# Mutating a nanobody against a DUF6878 protein

The target is a DUF6878 domain-containing protein from Sphingomonadaceae. Its site spans helices, strands and loops, mixing hydrophobic side chains with many acidic ones.

Target sequence: MSDTATAAPPAAGSAFDACKQAFFPILAAHGIARVTIGYNGEGDEGQVNDVAAFDDAGDQVDLPAVDCERHQLGFDGTIASDVTDLASALDSFATEALCALYMGWEDNAGSCGELEILTAPRTVTLTHNWRIETFDTTVSEL

Starting nanobody: DVQLQESGGGLVQAGGSLRLSCAASGSIDGIYEMGWWRQAPGKEREFVARIGYAGKTDLADSVKGRFTISIDSAENTLALQMNRLKPEDTAVYYCFAFRHRRYWGQGTQVTVSS

The predicted pose of the binder on its target:
């Protein structure tokens, strides 16, 4: 067993933690077991797609039309907070996570992926796919 | 719906400095990235610098050590400090911001004479 002290992880008090503290109770109260948020970007453009929600049986359900706190880490390291609808709050959360982890994700060939939220274990995972451009070359003699 | 306005361009001698500014207005809530691209006549647009999550910055190799990007969050103003300018830095410099999509300014001309 090591007693070596380590630097505290930067997650404490983060905007991500504040967002999770806000939306997880709402998801649980409304019987939402899973949320997926997809994104696709290329050609120096990109978009985070609509949020999809699923119940315990795995059936897709509508997100409840309720308010949710939204928290975003500003460029100066301070947290900005407001209240918006749950779908917008989840979309903002996914967009910030994507930009935090994969700066430039929409440049050139771009990338696509999915953020998955599991309510019971309170887990969030991001699956990210970079695109690779290749060429299918044909040569003809005239 | 973000509006971006660049300023600070102009003519400068090689080895000189310029400071570009970009003011953001309109729907500025939820801006996740801001930065600069540039385009010289007859060339493709190229990345210069960006600032994103927690103020982290990324700069093109051609400008590292010479250019510095910063943001004044109170004024929603992005700045590009350009030092030791070279004739190769001559271009129209475009500000961009990413909110739900990428928005562009109209550009400001930087001309570096030898």
């Amino acid at each position: 067993m090591s007693d070596t002290a380590t630097a505290a992880p930067p997650a404490a008090g983060s905007a991500f933690d504040a967002c999770k503290q806000a939306f997880f109770p709402i998801l649980a109260a409304h019987g939402i077991a899973r949320v997926t948020i997809g994104y696709n970007g290329e050609g120096d453009e990109g978009q985070v797609n609509d949020v999809a929600a699923f119940d315990d049986a795995g059936d897709q359900v509508d997100l409840p039309a309720v308010d949710c706190e939204r928290h975003q880490l500003g460029f100066d390291g301070t947290i900005a907070s407001d209240v918006t609808d749950l779908a917008s709050a989840l979309d903002s959360f996914a967009t910030e996570a994507l930009c935090a982890l994969y700066m430039g994700w929409e440049d050139n060939a771009g990338s696509c992926g999915e953020l998955e939220i599991l309510t019971a274990p309170r887990t969030v995972t991001l699956t990210h796919n970079w695109r690779i451009e290749t060429f299918d070359t044909t040569v003809s003699e005239l | 719906d973000v509006q971006l306005q660049e300023s600070g361009g102009g003519l400068v001698q090689a080895g000189g400095s310029l400071r570009l500014s970009c003011a953001a207005s309109g729907s500025i809530d939820g801006i996740y990235e801001m930065g600069w691209w540039r385009q010289a006549p007859g060339k493709e647009r190229e990345f210069v610098a960006r600032i994103g999550y927690a103020g982290k910055t990324d700069l093109a190799d051609s400008v590292k050590g010479r250019f510095t990007i910063s943001i004044d969050s109170a004024e929603n103003t992005l700045a590009l400090q350009m030092n030791r300018l070279k004739p190769e830095d001559t271009a129209v410099y475009y500000c961009f911001a990413f909110r739900h999509r990428r928005y562009w300014g109209q550009g400001t001309q930087v001309t570096v004479s030898s």

All structures and binding effects here come from computation, not measurement. Numbering is sequential along each chain, and residues belong to the nanobody unless labelled as the target's. CDR1, CDR2 and CDR3 are its binding loops. Each round mutates the running best, initially the starting nanobody, and is judged against it.

## Round 1: asparagine, leucine, tryptophan and valine in place of Glu33, Tyr53, Gly55 and Lys56

Together these mutations are computed to be unfavorable. In CDR2, Tyr53 rests against target Phe16, Leu73, Glu96 and Ala100, of which the smaller leucine reaches only Leu73. That loss may outweigh the new contacts made by the other three residues.

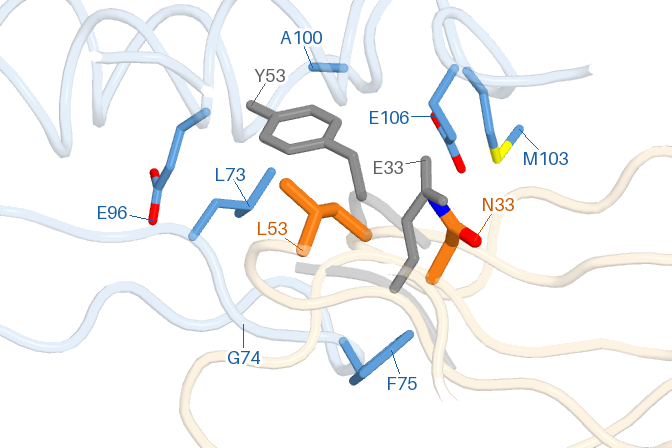
The Leu53 and Asn33 mutations near target Leu73 and Met103, with old side chains gray, new ones orange and target residues blue. Throughout, dashed lines are the polar contacts of just the one model drawn; the text follows the consensus of the predictions, so the two can differ.

## Round 2: phenylalanine, arginine, serine and isoleucine in place of Tyr32, Gly52, Gly55 and Phe98

This set is computed to be strongly unfavorable, and no reliable complex emerges. Possible causes include removing the CDR3 ring that lies against target Cys99 and Trp105, and crowding CDR2 with arginine.

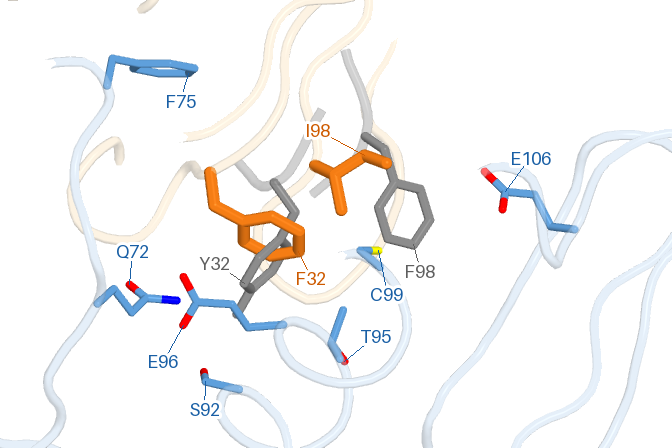
The Phe32 and Ile98 mutations near target Thr95 and Cys99.

## Round 3: serine, leucine and aspartate in place of Glu33, Gly52 and Ala54

The computed effect is again very unfavorable. Gly52 and Ala54 only graze the target, so larger residues might not fit, but without a dependable structure the cause stays open.

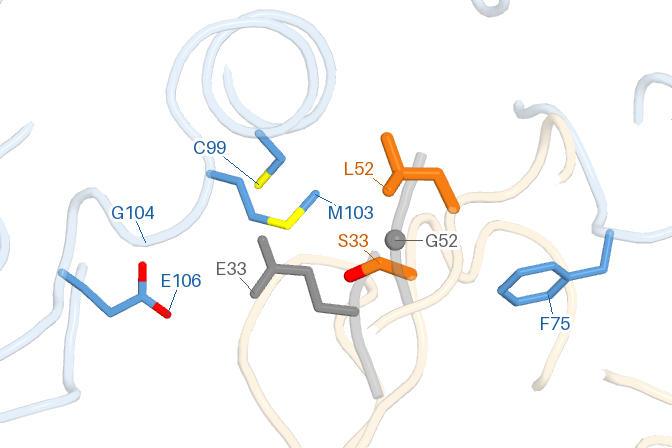
The Ser33 and Leu52 mutations near target Met103 and Glu106.

## Round 4: leucine and glutamine in place of Arg50 and Phe98

The pair is computed to be highly unfavorable, leaving the nanobody's placement uncertain. Leucine cannot reproduce Arg50's salt bridge to target Asp107, and polar glutamine probably suits target Cys99 and Trp105 less than a ring does.

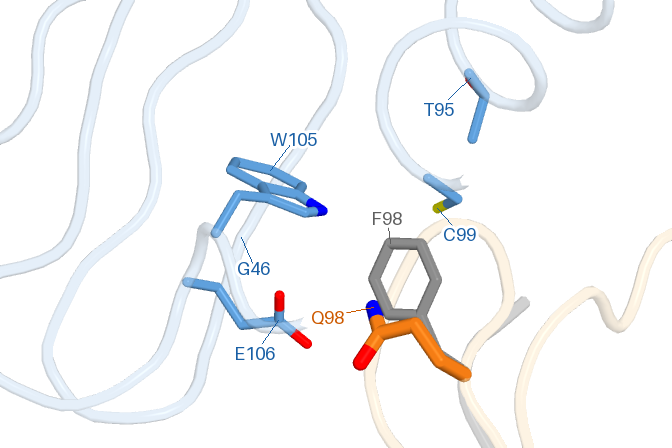
The Gln98 mutation, overlaid on the earlier pose, near target Cys99 and Trp105.

## Round 5: histidine and phenylalanine in place of Gly52 and Tyr53

These CDR2 mutations are computed to be unfavorable. His52 gains packing and a hydrogen bond to the backbone of target Cys99, while Phe53 loses touch with target Phe16. The contacts do not readily explain the decline.

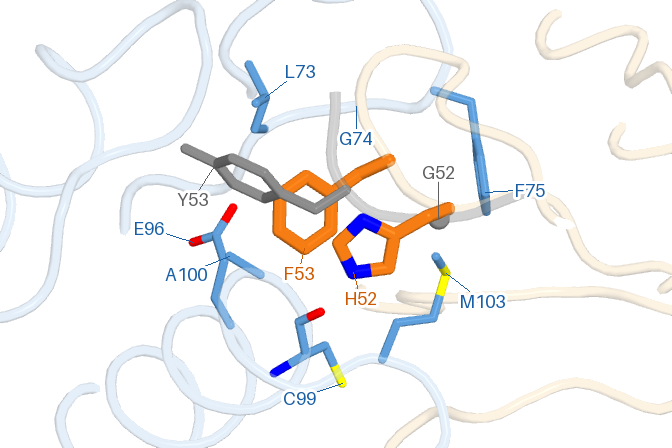
The His52 and Phe53 mutations near target Cys99 and Ala100.

## Round 6: tyrosine and leucine in place of Glu33 and Arg50

The result is computed to be unfavorable. In CDR1, Tyr33 replaces a like-charge encounter with target Glu106 by a hydrogen bond. Leu50 still touches target Met103 but gives up the salt bridge to target Asp107, plausibly the greater cost.

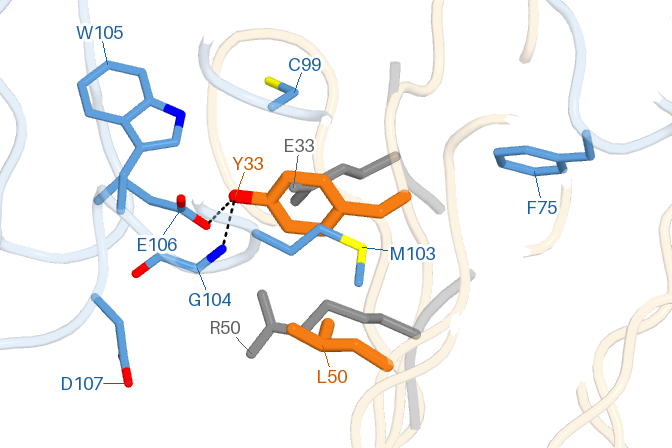
The Tyr33 and Leu50 mutations near target Glu106 and Asp107.

## Round 7: asparagine and leucine in place of Asp29 and Ile31

This CDR1 pair is computed to be favorable and enters the running best. Asp29 has no stable contact, whereas Asn29 meets target Gly74 and hydrogen-bonds to target Asp76 and the backbone of target Phe75. A neutral hydrogen-bond donor likely suits this acidic loop better than a carboxylate. Leu31 preserves packing against target Phe75 and may also contribute.

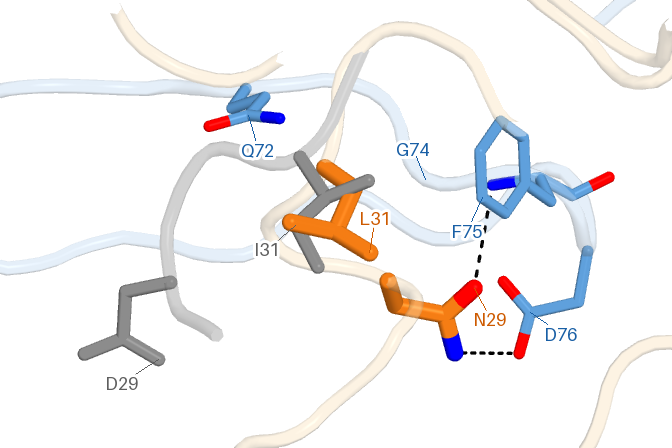
The Asn29 and Leu31 mutations near target Phe75 and Asp76, with the old binder overlaid on the new pose.

## Round 8: lysine, arginine, arginine and serine in place of Asn29, Tyr32, Glu33 and Asp58

The combination is computed to be strongly unfavorable, with no trustworthy pose. Positive charge alone does not ensure a fit to an acidic site: three long side chains may disrupt CDR1, including Asn29's hydrogen bonds.

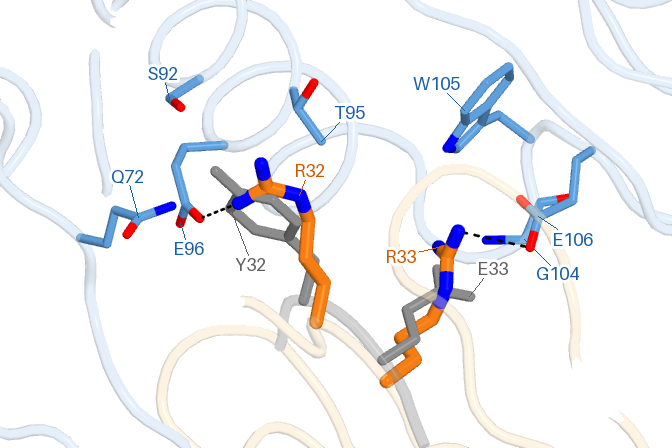
The Arg32 and Arg33 mutations near target Glu96 and Glu106.

## Round 9: alanine, threonine, phenylalanine and asparagine in place of Glu33, Gly52, Tyr53 and Ala54

Computed to be roughly neutral, these mutations are not kept. The like charge beside target Glu106 disappears and Thr52 settles against target Met103, but Phe53 lacks tyrosine's contacts with target Ala12 and Phe16. Gains and losses may cancel.

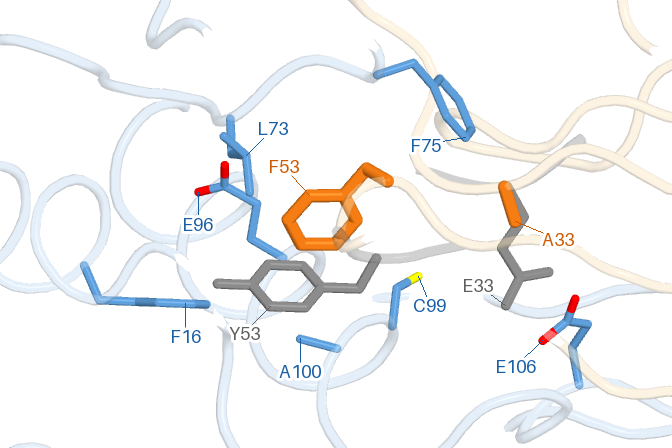
The Phe53 and Ala33 mutations near target Phe16 and Glu106.

## Round 10: threonine, asparagine and histidine in place of Gly30, Tyr32 and Arg102

This trio is computed to be favorable and is carried forward. In CDR3, His102 trades arginine's salt bridges with target Glu106 and Asp107 for hydrogen bonds to that glutamate and the backbone of target Gly46. Arg50 now bridges to both acids, perhaps compensating. Asn32 packs less widely than tyrosine but hydrogen-bonds to target Glu96, while Thr30 retains a backbone bond to target Gln72.

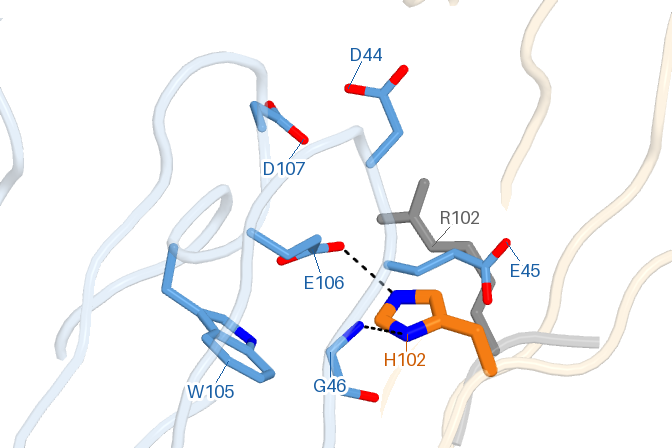
The His102 mutation near target Gly46 and Glu106.

## Round 11: proline, glutamate, serine and glycine in place of Leu31, Arg50, Tyr53 and Asp58

The computed outcome is very unfavorable, and the binding geometry is unresolved. Glu50 would put negative charge beside target Glu106 and Asp107, while serine is probably too small to replace Tyr53's packing.

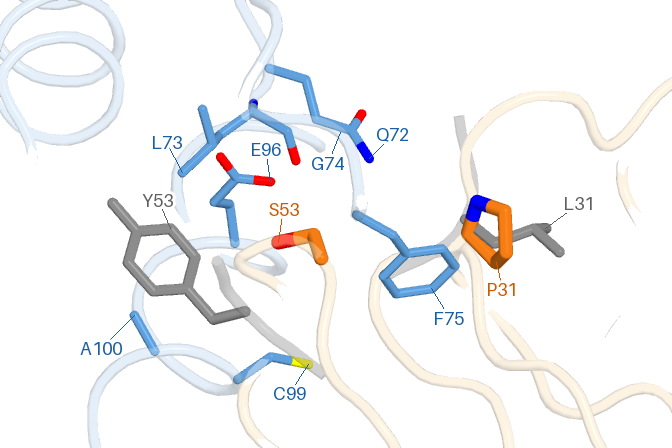
The Ser53 and Pro31 mutations, overlaid on the earlier pose, near target Leu73 and Phe75.

## Round 12: valine, threonine, aspartate and leucine in place of Glu33, Gly52, Ala54 and Arg101

Computed to be favorable as a group, all four join the running best. Val33 keeps contact with target Cys99 without placing a like charge near target Glu106. Thr52 and Leu101 turn glancing contacts into packing against target Met103 and Gln47, respectively, while Asp54 stays peripheral. Less repulsion and a closer fit may both help, though similar changes at 33 and 52 bring no net gain in round 9.

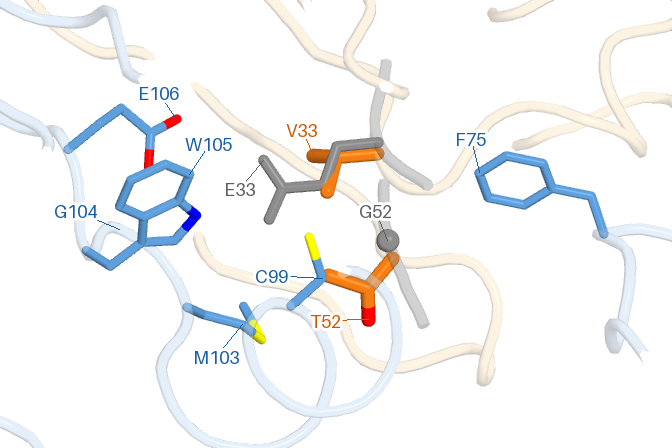
The Val33 and Thr52 mutations near target Cys99 and Met103.

## Round 13: threonine, methionine and threonine in place of Ile28, Asn32 and Asp58

These changes are computed to be highly unfavorable. The original residues touch target Phe75, Cys99 and Met103, respectively, and with no credible model of the variant, none can be singled out.

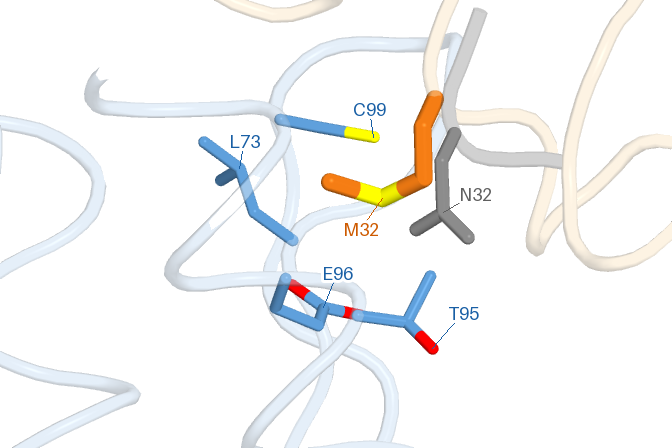
The Met32 mutation near target Glu96 and Cys99.

## Round 14: isoleucine, methionine, arginine and isoleucine in place of Leu31, Ile51, Asp54 and Leu101

The variant is computed to be strongly unfavorable and cannot be placed reliably. Ile51 lies against target Phe75 and Leu101 against target Gln47, so shape may matter even among hydrophobic residues. The charge reversal at 54 is another candidate.

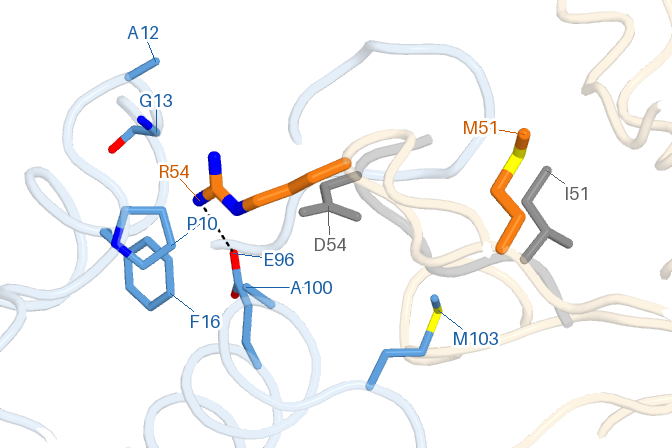
The Arg54 and Met51 mutations near target Phe16 and Met103.

## Round 15: proline, leucine, tryptophan and glycine in place of Val33, Arg50, Tyr53 and Asp54

Here the effect is computed to be very unfavorable, with no settled pose. Leucine forfeits Arg50's salt bridges, tryptophan may overfill Tyr53's space, and proline could distort CDR1.

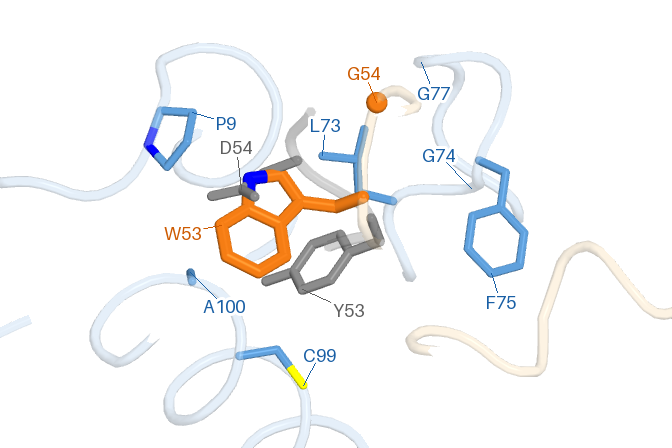
The Trp53 and Gly54 mutations near target Leu73 and Ala100.

## Round 16: tyrosine, leucine and threonine in place of Ile28, Ile51 and Lys56

This group is computed to be highly unfavorable and yields no convincing complex. Both isoleucines rest against target Phe75, and Lys56 hydrogen-bonds to the backbone of target Ala100. Altered shapes and shorter reach may break these contacts.

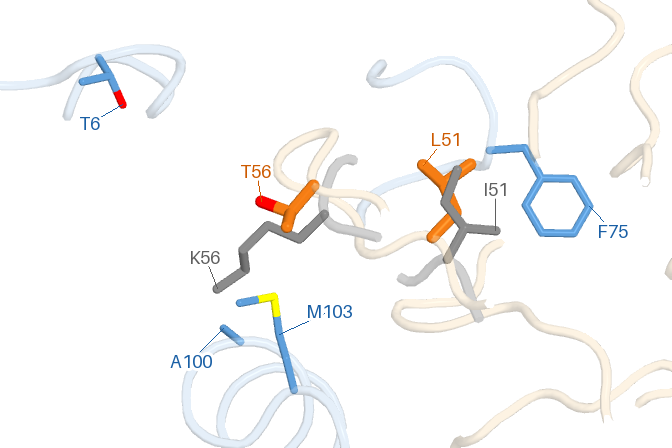
The Thr56 and Leu51 mutations near target Phe75 and Ala100.

## The resulting design

The overall best carries the mutations of rounds 7, 10 and 12 and is computed to be far more favorable than the start, with a confidently predicted interface.

Final sequence: DVQLQESGGGLVQAGGSLRLSCAASGSINTLNVMGWWRQAPGKEREFVARITYDGKTDLADSVKGRFTISIDSAENTLALQMNRLKPEDTAVYYCFAFRHLHYWGQGTQVTVSS

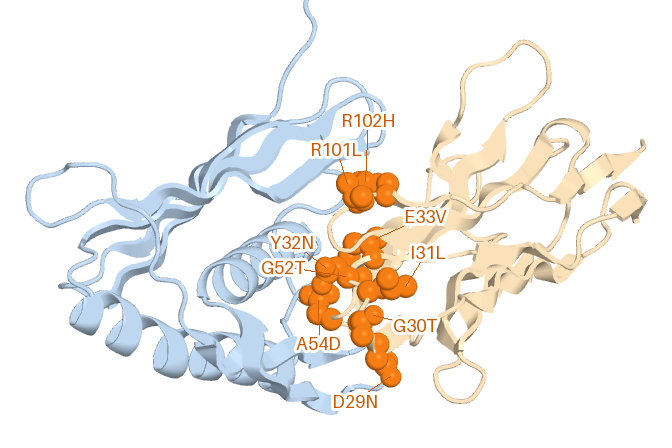
The whole final complex, with the target pale blue, the binder pale orange and mutated side chains as orange spheres.

## What this target wants

Because mutations always come in groups here, single-position preferences are inferences. The predictions favor hydrophobic packing around target Phe75, including Ile28 and Ile51, with a neutral hydrogen-bond donor at 29 facing target Asp76. They favor keeping the aromatic Tyr53 and Phe98 against the target's helical surface, with compact, uncharged residues at 33 and 52 and leucine at 101. Near target Glu106 and Asp107, they favor a positive Arg50 and a hydrogen-bonding His102.

They argue against replacing Arg50 or Phe98, shrinking Tyr53, putting bulky residues at 52, or loading CDR1 with long basic side chains.